# Mutating a minibinder against a streptococcal DUF4352 protein

The target is a DUF4352 domain-containing protein from Streptococcus.

Target sequence: MVFDKQAEYTITNVEWTDERNDFDETNPDKVLKVTYNVKNLSDSDLAVGVDIDLFVGGNKMETYPNTNTMGSISPGRSMEGAVQHFGVKGNGKLELEIKPFAAFNEKPAIVAFDAP

Starting binder sequence: SEEEISEEVFEEFMDKLAKFILNLKGEVLELLSKKKKKKARKKIKKRVKLLQKFIYLFTKKFGDSLGEEQKKEIGKLLQFLQDIVFELAERLKQ

Every structure and binding outcome described here is a computational prediction, not a measurement.

## 1. Phe58 to Glu

Adding Phe58 to Glu to the binder should make binding much weaker. In the starting binder, which is the first working design, Phe58 sits on helix 2 and only grazes the target's Phe101. The mutant cannot be placed reliably on the target. Light as the original contact is, a carboxylate is probably costly beside an aromatic surface, and it may also disturb the binder's own packing.

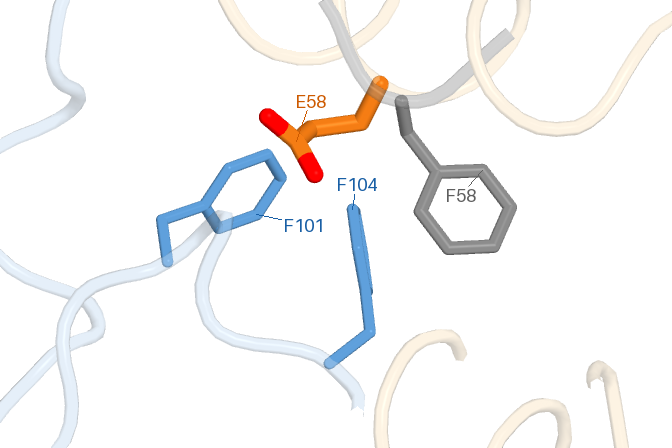
Phe58 to Glu, overlaid on the working design's pose, with the old side chain in gray, the new one in orange, and target Phe101 and Phe104 in blue. Each close-up shows one of several predicted models, with close polar atoms joined by dashes; a bond that most other predictions lack is treated as absent in the text.

## 2. Lys53 to Gln and Phe54 to Thr

Relative to the working design, Lys53 to Gln with Phe54 to Thr is predicted to make a much poorer binder. On helix 2, Lys53 forms a salt bridge with target Asp45 and a hydrogen bond with Ser72, while Phe54 rests against target Ala47, Val50 and Met70. The mutant yields no dependable complex. Glutamine lacks the charge and threonine the hydrophobic bulk, so either could be responsible.

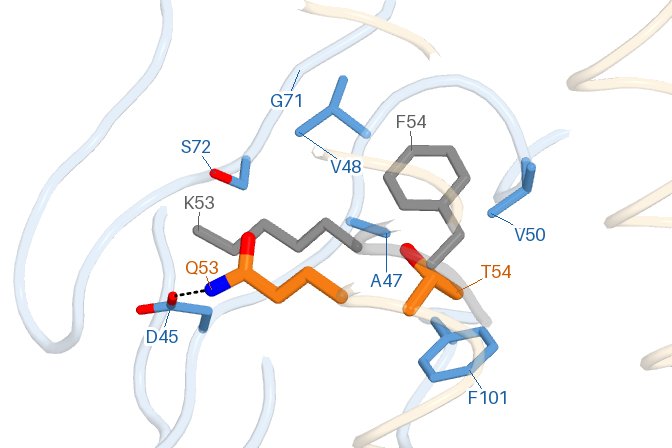
Lys53 to Gln and Phe54 to Thr, with target residues including Asp45, Ala47, Val50 and Ser72.

## 3. Phe20 to Asn and Phe62 to Asp

Phe20 to Asn with Phe62 to Asp is likely to be highly detrimental to binding. Phe20 on helix 1 covers target Gly49, Val50 and Met70, and Phe62 on helix 2 meets target Phe104. With both rings replaced by small polar groups, the binder's placement becomes uncertain, plausibly because two separate hydrophobic patches lose a partner at once.

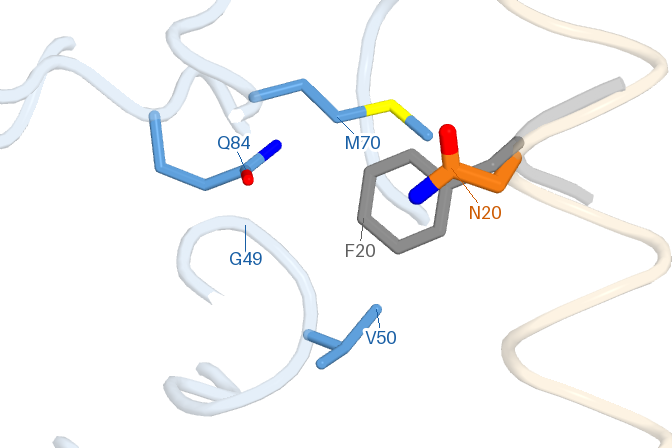
Phe20 to Asn, overlaid on the working design's pose, near target Gly49, Val50, Met70 and Gln84.

## 4. Glu3 to Asn and Lys16 to Leu

The thing to know about Glu3 to Asn with Lys16 to Leu is that the pair greatly weakens the predicted interaction. Glu3, in the binder's opening loop, hydrogen-bonds to target Asn105, and Lys16 on helix 1 forms a salt bridge with target Asp53. No convincing bound structure emerges for the mutant. Leucine cannot pair with an aspartate, which is a possible cause, although the two mutations are not separated here.

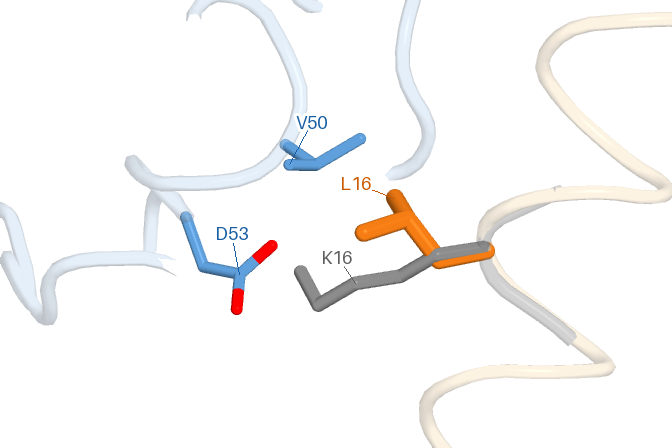
Lys16 to Leu, overlaid on the working design's pose, beside target Val50 and Asp53.

## 5. Glu3 to Asp and Gly26 to Leu

Incorporating Glu3 to Asp and Gly26 to Leu is expected to boost affinity greatly. Gly26 on helix 1 offers only a backbone hydrogen bond to target Asn21. Leucine keeps that bond and adds packing against target Phe23 and Pro65, while the neighbouring binder residue Glu27 gains a hydrogen bond to target Asn68. Asp3 gives up the bond to target Asn105 and finds no lasting replacement.

The contacts suggest a benefit from a hydrophobic side chain bridging two target loops, though neither mutation is tested alone. This mutant becomes the working design.

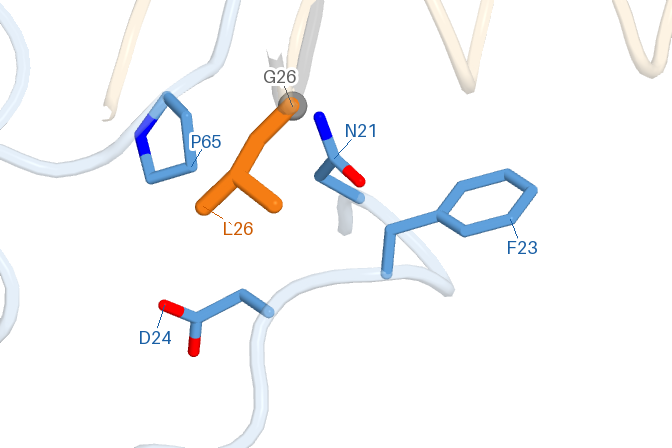
Gly26 to Leu among target Asn21, Phe23, Asp24 and Pro65.

## 6. Arg47 to Met and Phe62 to Leu

Adding Arg47 to Met and Phe62 to Leu should make binding much weaker. Arg47 on helix 2 hydrogen-bonds to the backbone of target Asn68 and lies against Met70, while Phe62 contacts target Phe104. The mutant has no trustworthy docking. Methionine cannot donate the hydrogen bond and leucine lacks an aromatic face, but this pair does not show which loss matters.

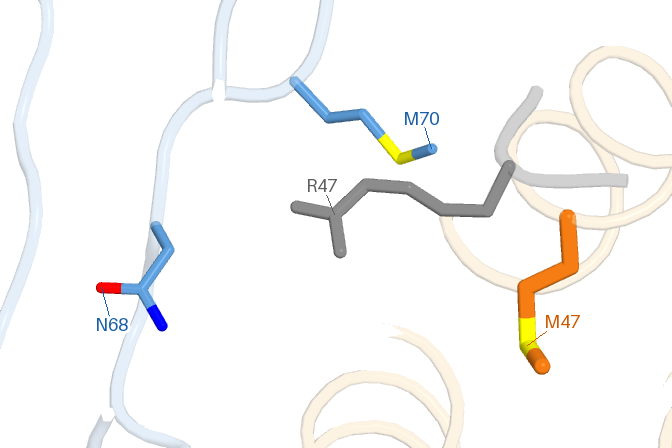
Arg47 to Met, overlaid on the working design's pose, with target Asn68 and Met70.

## 7. Asn23 to Phe and Glu27 to Lys

Relative to the working design, Asn23 to Phe with Glu27 to Lys makes a far poorer binder in the prediction. Both original helix 1 residues lean on target Pro65, with Asn23 hydrogen-bonding to target Thr63 and Glu27 to target Asn68. Glu27 also touches target Asn66. The mutant's position on the target is unresolved. A bulky ring, a reversed charge or both may be incompatible with this closely fitted polar loop.

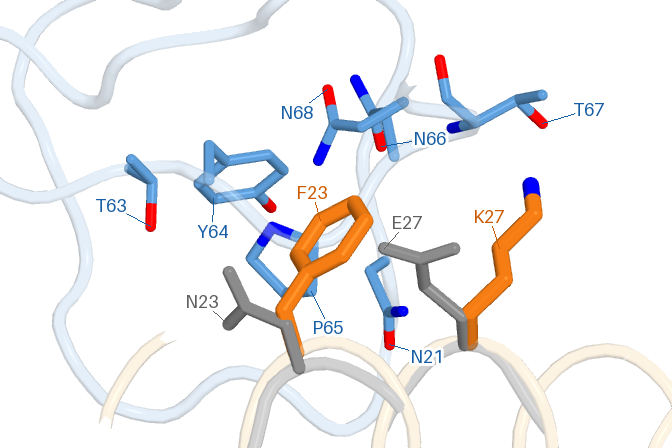
Asn23 to Phe and Glu27 to Lys, overlaid on the working design's pose, along target Thr63 through Asn68.

## 8. Leu24 to Phe and Lys46 to Thr

Leu24 to Phe with Lys46 to Thr is likely, relative to the working design, beneficial for binding. Position 24 on helix 1 has no persistent target contact with either side chain. On helix 2, Lys46 brushes target Met70, and threonine loses even that. Elsewhere, binder Lys19 gains packing against target Glu62, and binder Glu27 loses it against target Asn66.

These small shifts do not explain the gain, which may arise within the binder itself. Both mutations join the working design.

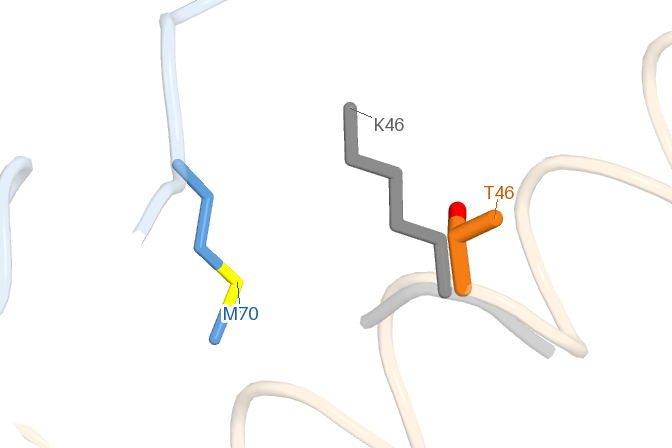
Lys46 to Thr near target Met70.

## 9. Glu12 to Gln and Lys16 to Leu

The thing to know about Glu12 to Gln with Lys16 to Leu is that it sharply weakens the modelled interaction. Glu12 on helix 1 sits near the like-charged target Asp53, whereas Lys16 pairs with that aspartate and hydrogen-bonds to the backbone of target Val50. Neutralizing Glu12 ought to ease repulsion, yet no reliable complex results. Both mutants carrying Leu16 fare badly, which points to the lysine without isolating it.

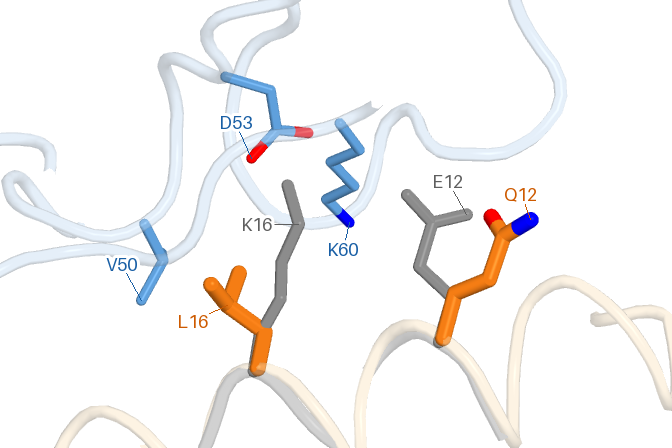
Glu12 to Gln and Lys16 to Leu, overlaid on the working design's pose, with target Val50, Asp53 and Lys60.

## 10. Arg47 to Glu

Incorporating Arg47 to Glu is not expected to alter affinity appreciably. Glutamate loses the hydrogen bond to the backbone of target Asn68 but still lies against Met70, so neither that bond nor the positive charge seems essential. This shifts suspicion in mutant 6 toward Phe62 to Leu, although methionine at 47 is not tested alone. The working design keeps Arg47.

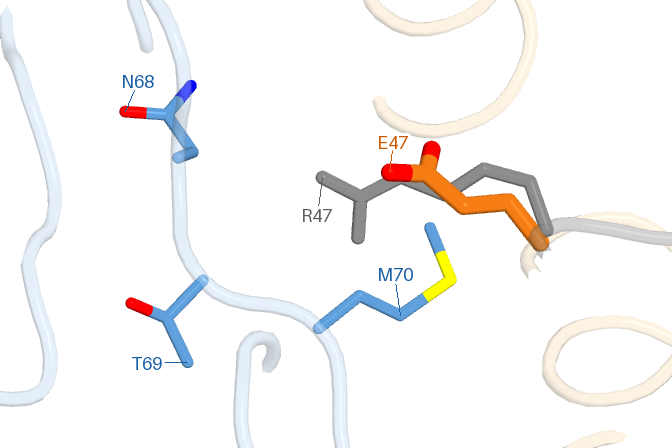
Arg47 to Glu beside target Asn68, Thr69 and Met70.

## 11. Leu50 to Asn and Phe54 to Met

Adding Leu50 to Asn and Phe54 to Met should make binding weaker. Leu50 on helix 2 covers target Met70 and Gly71. Asparagine still touches Met70 and hydrogen-bonds to its backbone, but no longer reaches Gly71. Met54 retains the ring's target partners, Ala47, Val50 and Met70.

Binder Lys53 also loses its hold on target Ser72, and binder Lys19 its packing against target Glu62. The new hydrogen bond apparently does not compensate for a looser hydrophobic fit.

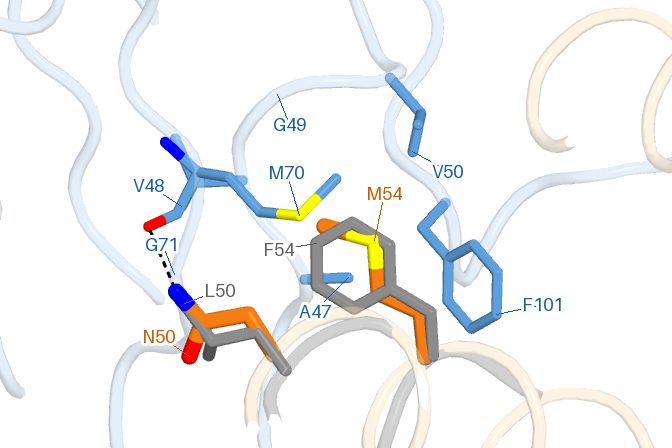
Leu50 to Asn and Phe54 to Met, with target residues including Ala47, Val50, Met70 and Gly71.

## 12. Glu27 to Ile and Lys61 to Glu

Relative to the working design, Glu27 to Ile with Lys61 to Glu gives a poorer predicted binder. Ile27 keeps contact with target Pro65 and adds Asn66, but cannot hydrogen-bond to Asn68. On helix 2, Lys61 rests against target Ala102, whereas Glu61 makes no stable contact. Packing also disappears between binder Leu57 and target Phe101, and between binder Lys19 and target Glu62. Either mutation could account for the decline.

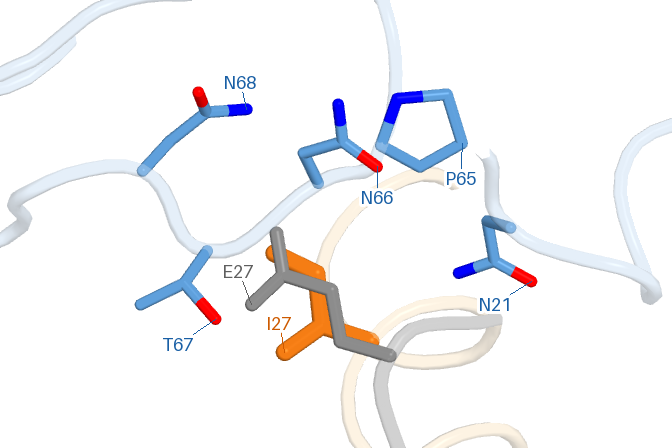
Glu27 to Ile with target Asn21 and Pro65 through Asn68.

## 13. Leu17 to Gln and Leu26 to Met

Leu17 to Gln with Leu26 to Met is likely to be severely detrimental to binding. Leu17 on helix 1 has no regular target contact, while Leu26 fits against target Phe23 and Pro65 and bonds through its backbone to Asn21. The mutant settles into no credible binding mode. Glutamine may disrupt the binder's hydrophobic core, or flexible methionine may fit the target loops less well than leucine.

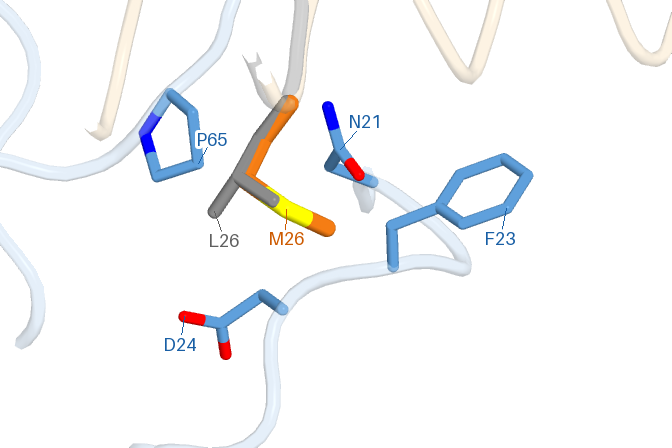
Leu26 to Met, overlaid on the working design's pose, among target Asn21, Phe23, Asp24 and Pro65.

## 14. Leu17 to Asn and Phe62 to Met

The thing to know about Leu17 to Asn with Phe62 to Met is that it greatly weakens the computed interaction. In the current working design, Phe62 only skims target Ala102 and Leu17 has no steady partner on the target, so direct contacts do not explain why the mutant cannot be docked with confidence. A second poor result with a polar residue at 17 suggests a structural role for leucine, but every mutant lacking Phe62 also does badly.

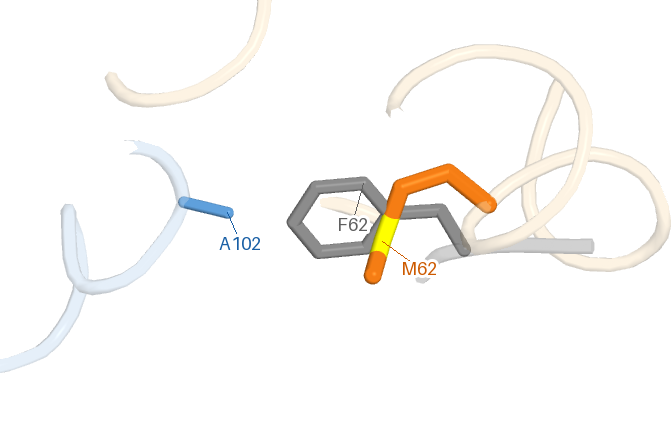
Phe62 to Met, overlaid on the working design's pose, near target Ala102.

## 15. Glu30 to Arg

Incorporating Glu30 to Arg should leave affinity about the same. Glu30 on helix 1 touches target Asn21 and hydrogen-bonds to the backbone of Asp22, close to that residue's negative charge. Arginine keeps the Asn21 contact, forms a salt bridge with target Glu19, and hydrogen-bonds to target Asn66, Thr67 and the Arg20 backbone. Binder Leu26 and Glu27 gain packing against target Asp24 and Asn66, respectively.

The cost of desolvating and immobilizing arginine may cancel this richer network. The working design keeps Glu30.

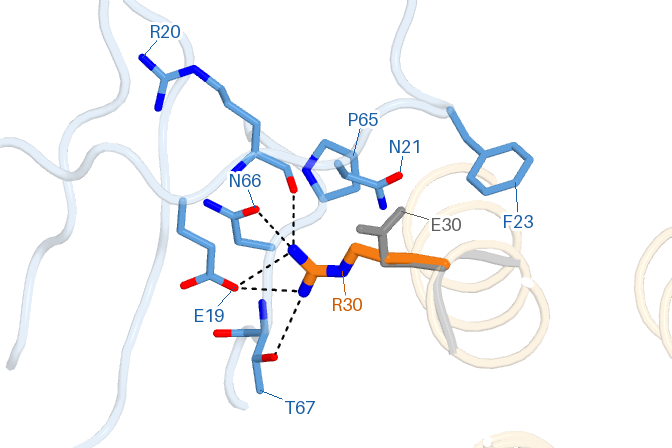
Glu30 to Arg, with target residues including Glu19, Arg20, Asn21, Asn66 and Thr67.

## 16. Glu12 to Arg and Lys19 to Tyr

Adding Glu12 to Arg and Lys19 to Tyr should make binding weaker. Arg12 replaces the like-charge encounter with target Asp53 with a salt bridge and lies against target Lys99. Further along helix 1, Tyr19 still touches target Glu62 but trades lysine's salt bridge for a hydrogen bond. Binder Lys16 gains contacts with target Val50 and Ile52, while binder Lys61 loses target Ala102. The lost charge pair at 19, or arginine's proximity to a target lysine, may outweigh the gains.

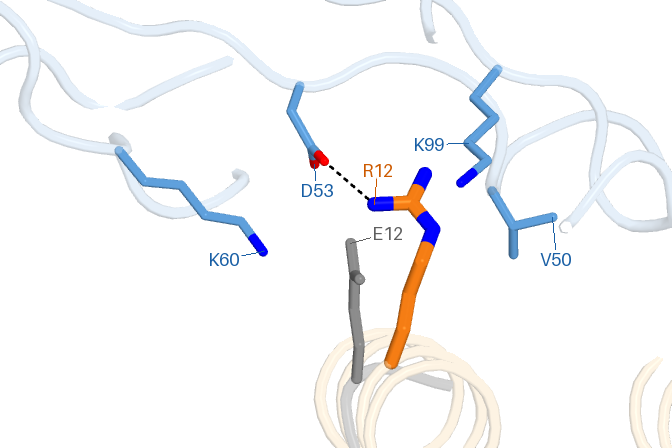
Glu12 to Arg with target Val50, Asp53, Lys60 and Lys99.

## 17. Glu12 to Arg and Leu51 to Asp

Relative to the working design, Glu12 to Arg with Leu51 to Asp is predicted to make a much poorer binder. Here Arg12 forms no bridge to target Asp53 and instead sits near the positive charge of Lys99. Leu51 on helix 2 packs against target Met70, which aspartate hardly reaches. Binder Arg47 also loses its bond to target Asn68, a loss that mutant 10 tolerates. Placing a charge beside the hydrophobic Met70 is plausibly the larger problem, though it is not isolated.

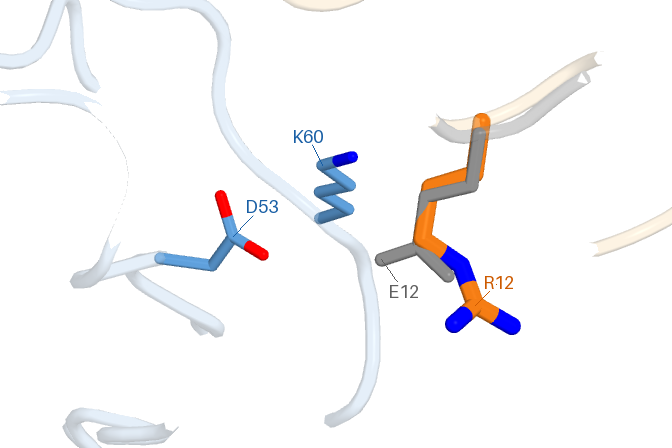
Glu12 to Arg with target Asp53 and Lys60.

## 18. Phe20 to Leu

Phe20 to Leu is likely, relative to the working design, beneficial for binding. At this stage Phe20 covers target Gly49 and Val50, whereas leucine contacts Val50 and Met70. Binder Glu27 regains target Asn66 and binder Lys61 reaches target Phe104, while binder Lys19 loses its packing against target Glu62 but keeps the salt bridge. A smaller side chain that remains hydrophobic probably lets the helices seat better. The mutation is carried forward.

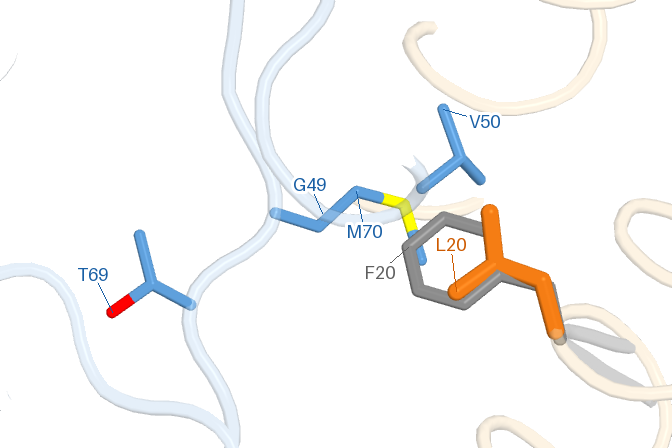
Phe20 to Leu with target Gly49, Val50, Thr69 and Met70.

## The resulting design

The best design overall is mutant 18, which carries Glu3 to Asp, Phe20 to Leu, Leu24 to Phe, Gly26 to Leu and Lys46 to Thr. It is predicted to bind far better than the starting binder, and its interface is modelled with confidence.

Final binder sequence: SEDEISEEVFEEFMDKLAKLILNFKLEVLELLSKKKKKKARKKIKTRVKLLQKFIYLFTKKFGDSLGEEQKKEIGKLLQFLQDIVFELAERLKQ

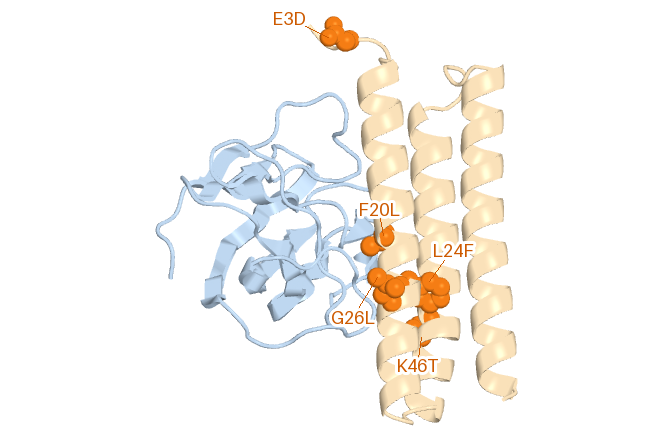
The whole final complex, with the target in pale blue, the binder in pale orange and the side chains that differ from the start as orange spheres.

## What this target wants from a binder

The predictions favor hydrophobic cover in three places. Target Val50 and Met70 form a central patch, met by binder Leu20, Leu50, Leu51 and Phe54, with leucine preferred to phenylalanine at 20. Target Phe101 and Phe104 are met by binder Val9, Phe13, Leu57, Phe58, Lys61 and Phe62. Target Phe23 and Pro65 appear to favor leucine over glycine at binder position 26.

Around these patches, the favored designs keep binder lysines at 16, 19 and 53, opposite target Asp53, Glu62 and Asp45. They also keep binder Asn23 and Glu27 as hydrogen-bond partners for target Thr63 and Asn68. Most of this evidence comes from paired mutations, so individual contributions remain inferences. Binder positions 30 and 47 accept either glutamate or arginine, and extra polar contacts need not improve predicted binding.

The predictions argue against putting polar or charged side chains in place of the interface's hydrophobic residues, removing the salt-bridging lysines, or giving up the binder's rings at 54, 58 and 62. They also suggest keeping binder Leu17 hydrophobic, even though it makes no lasting contact with the target.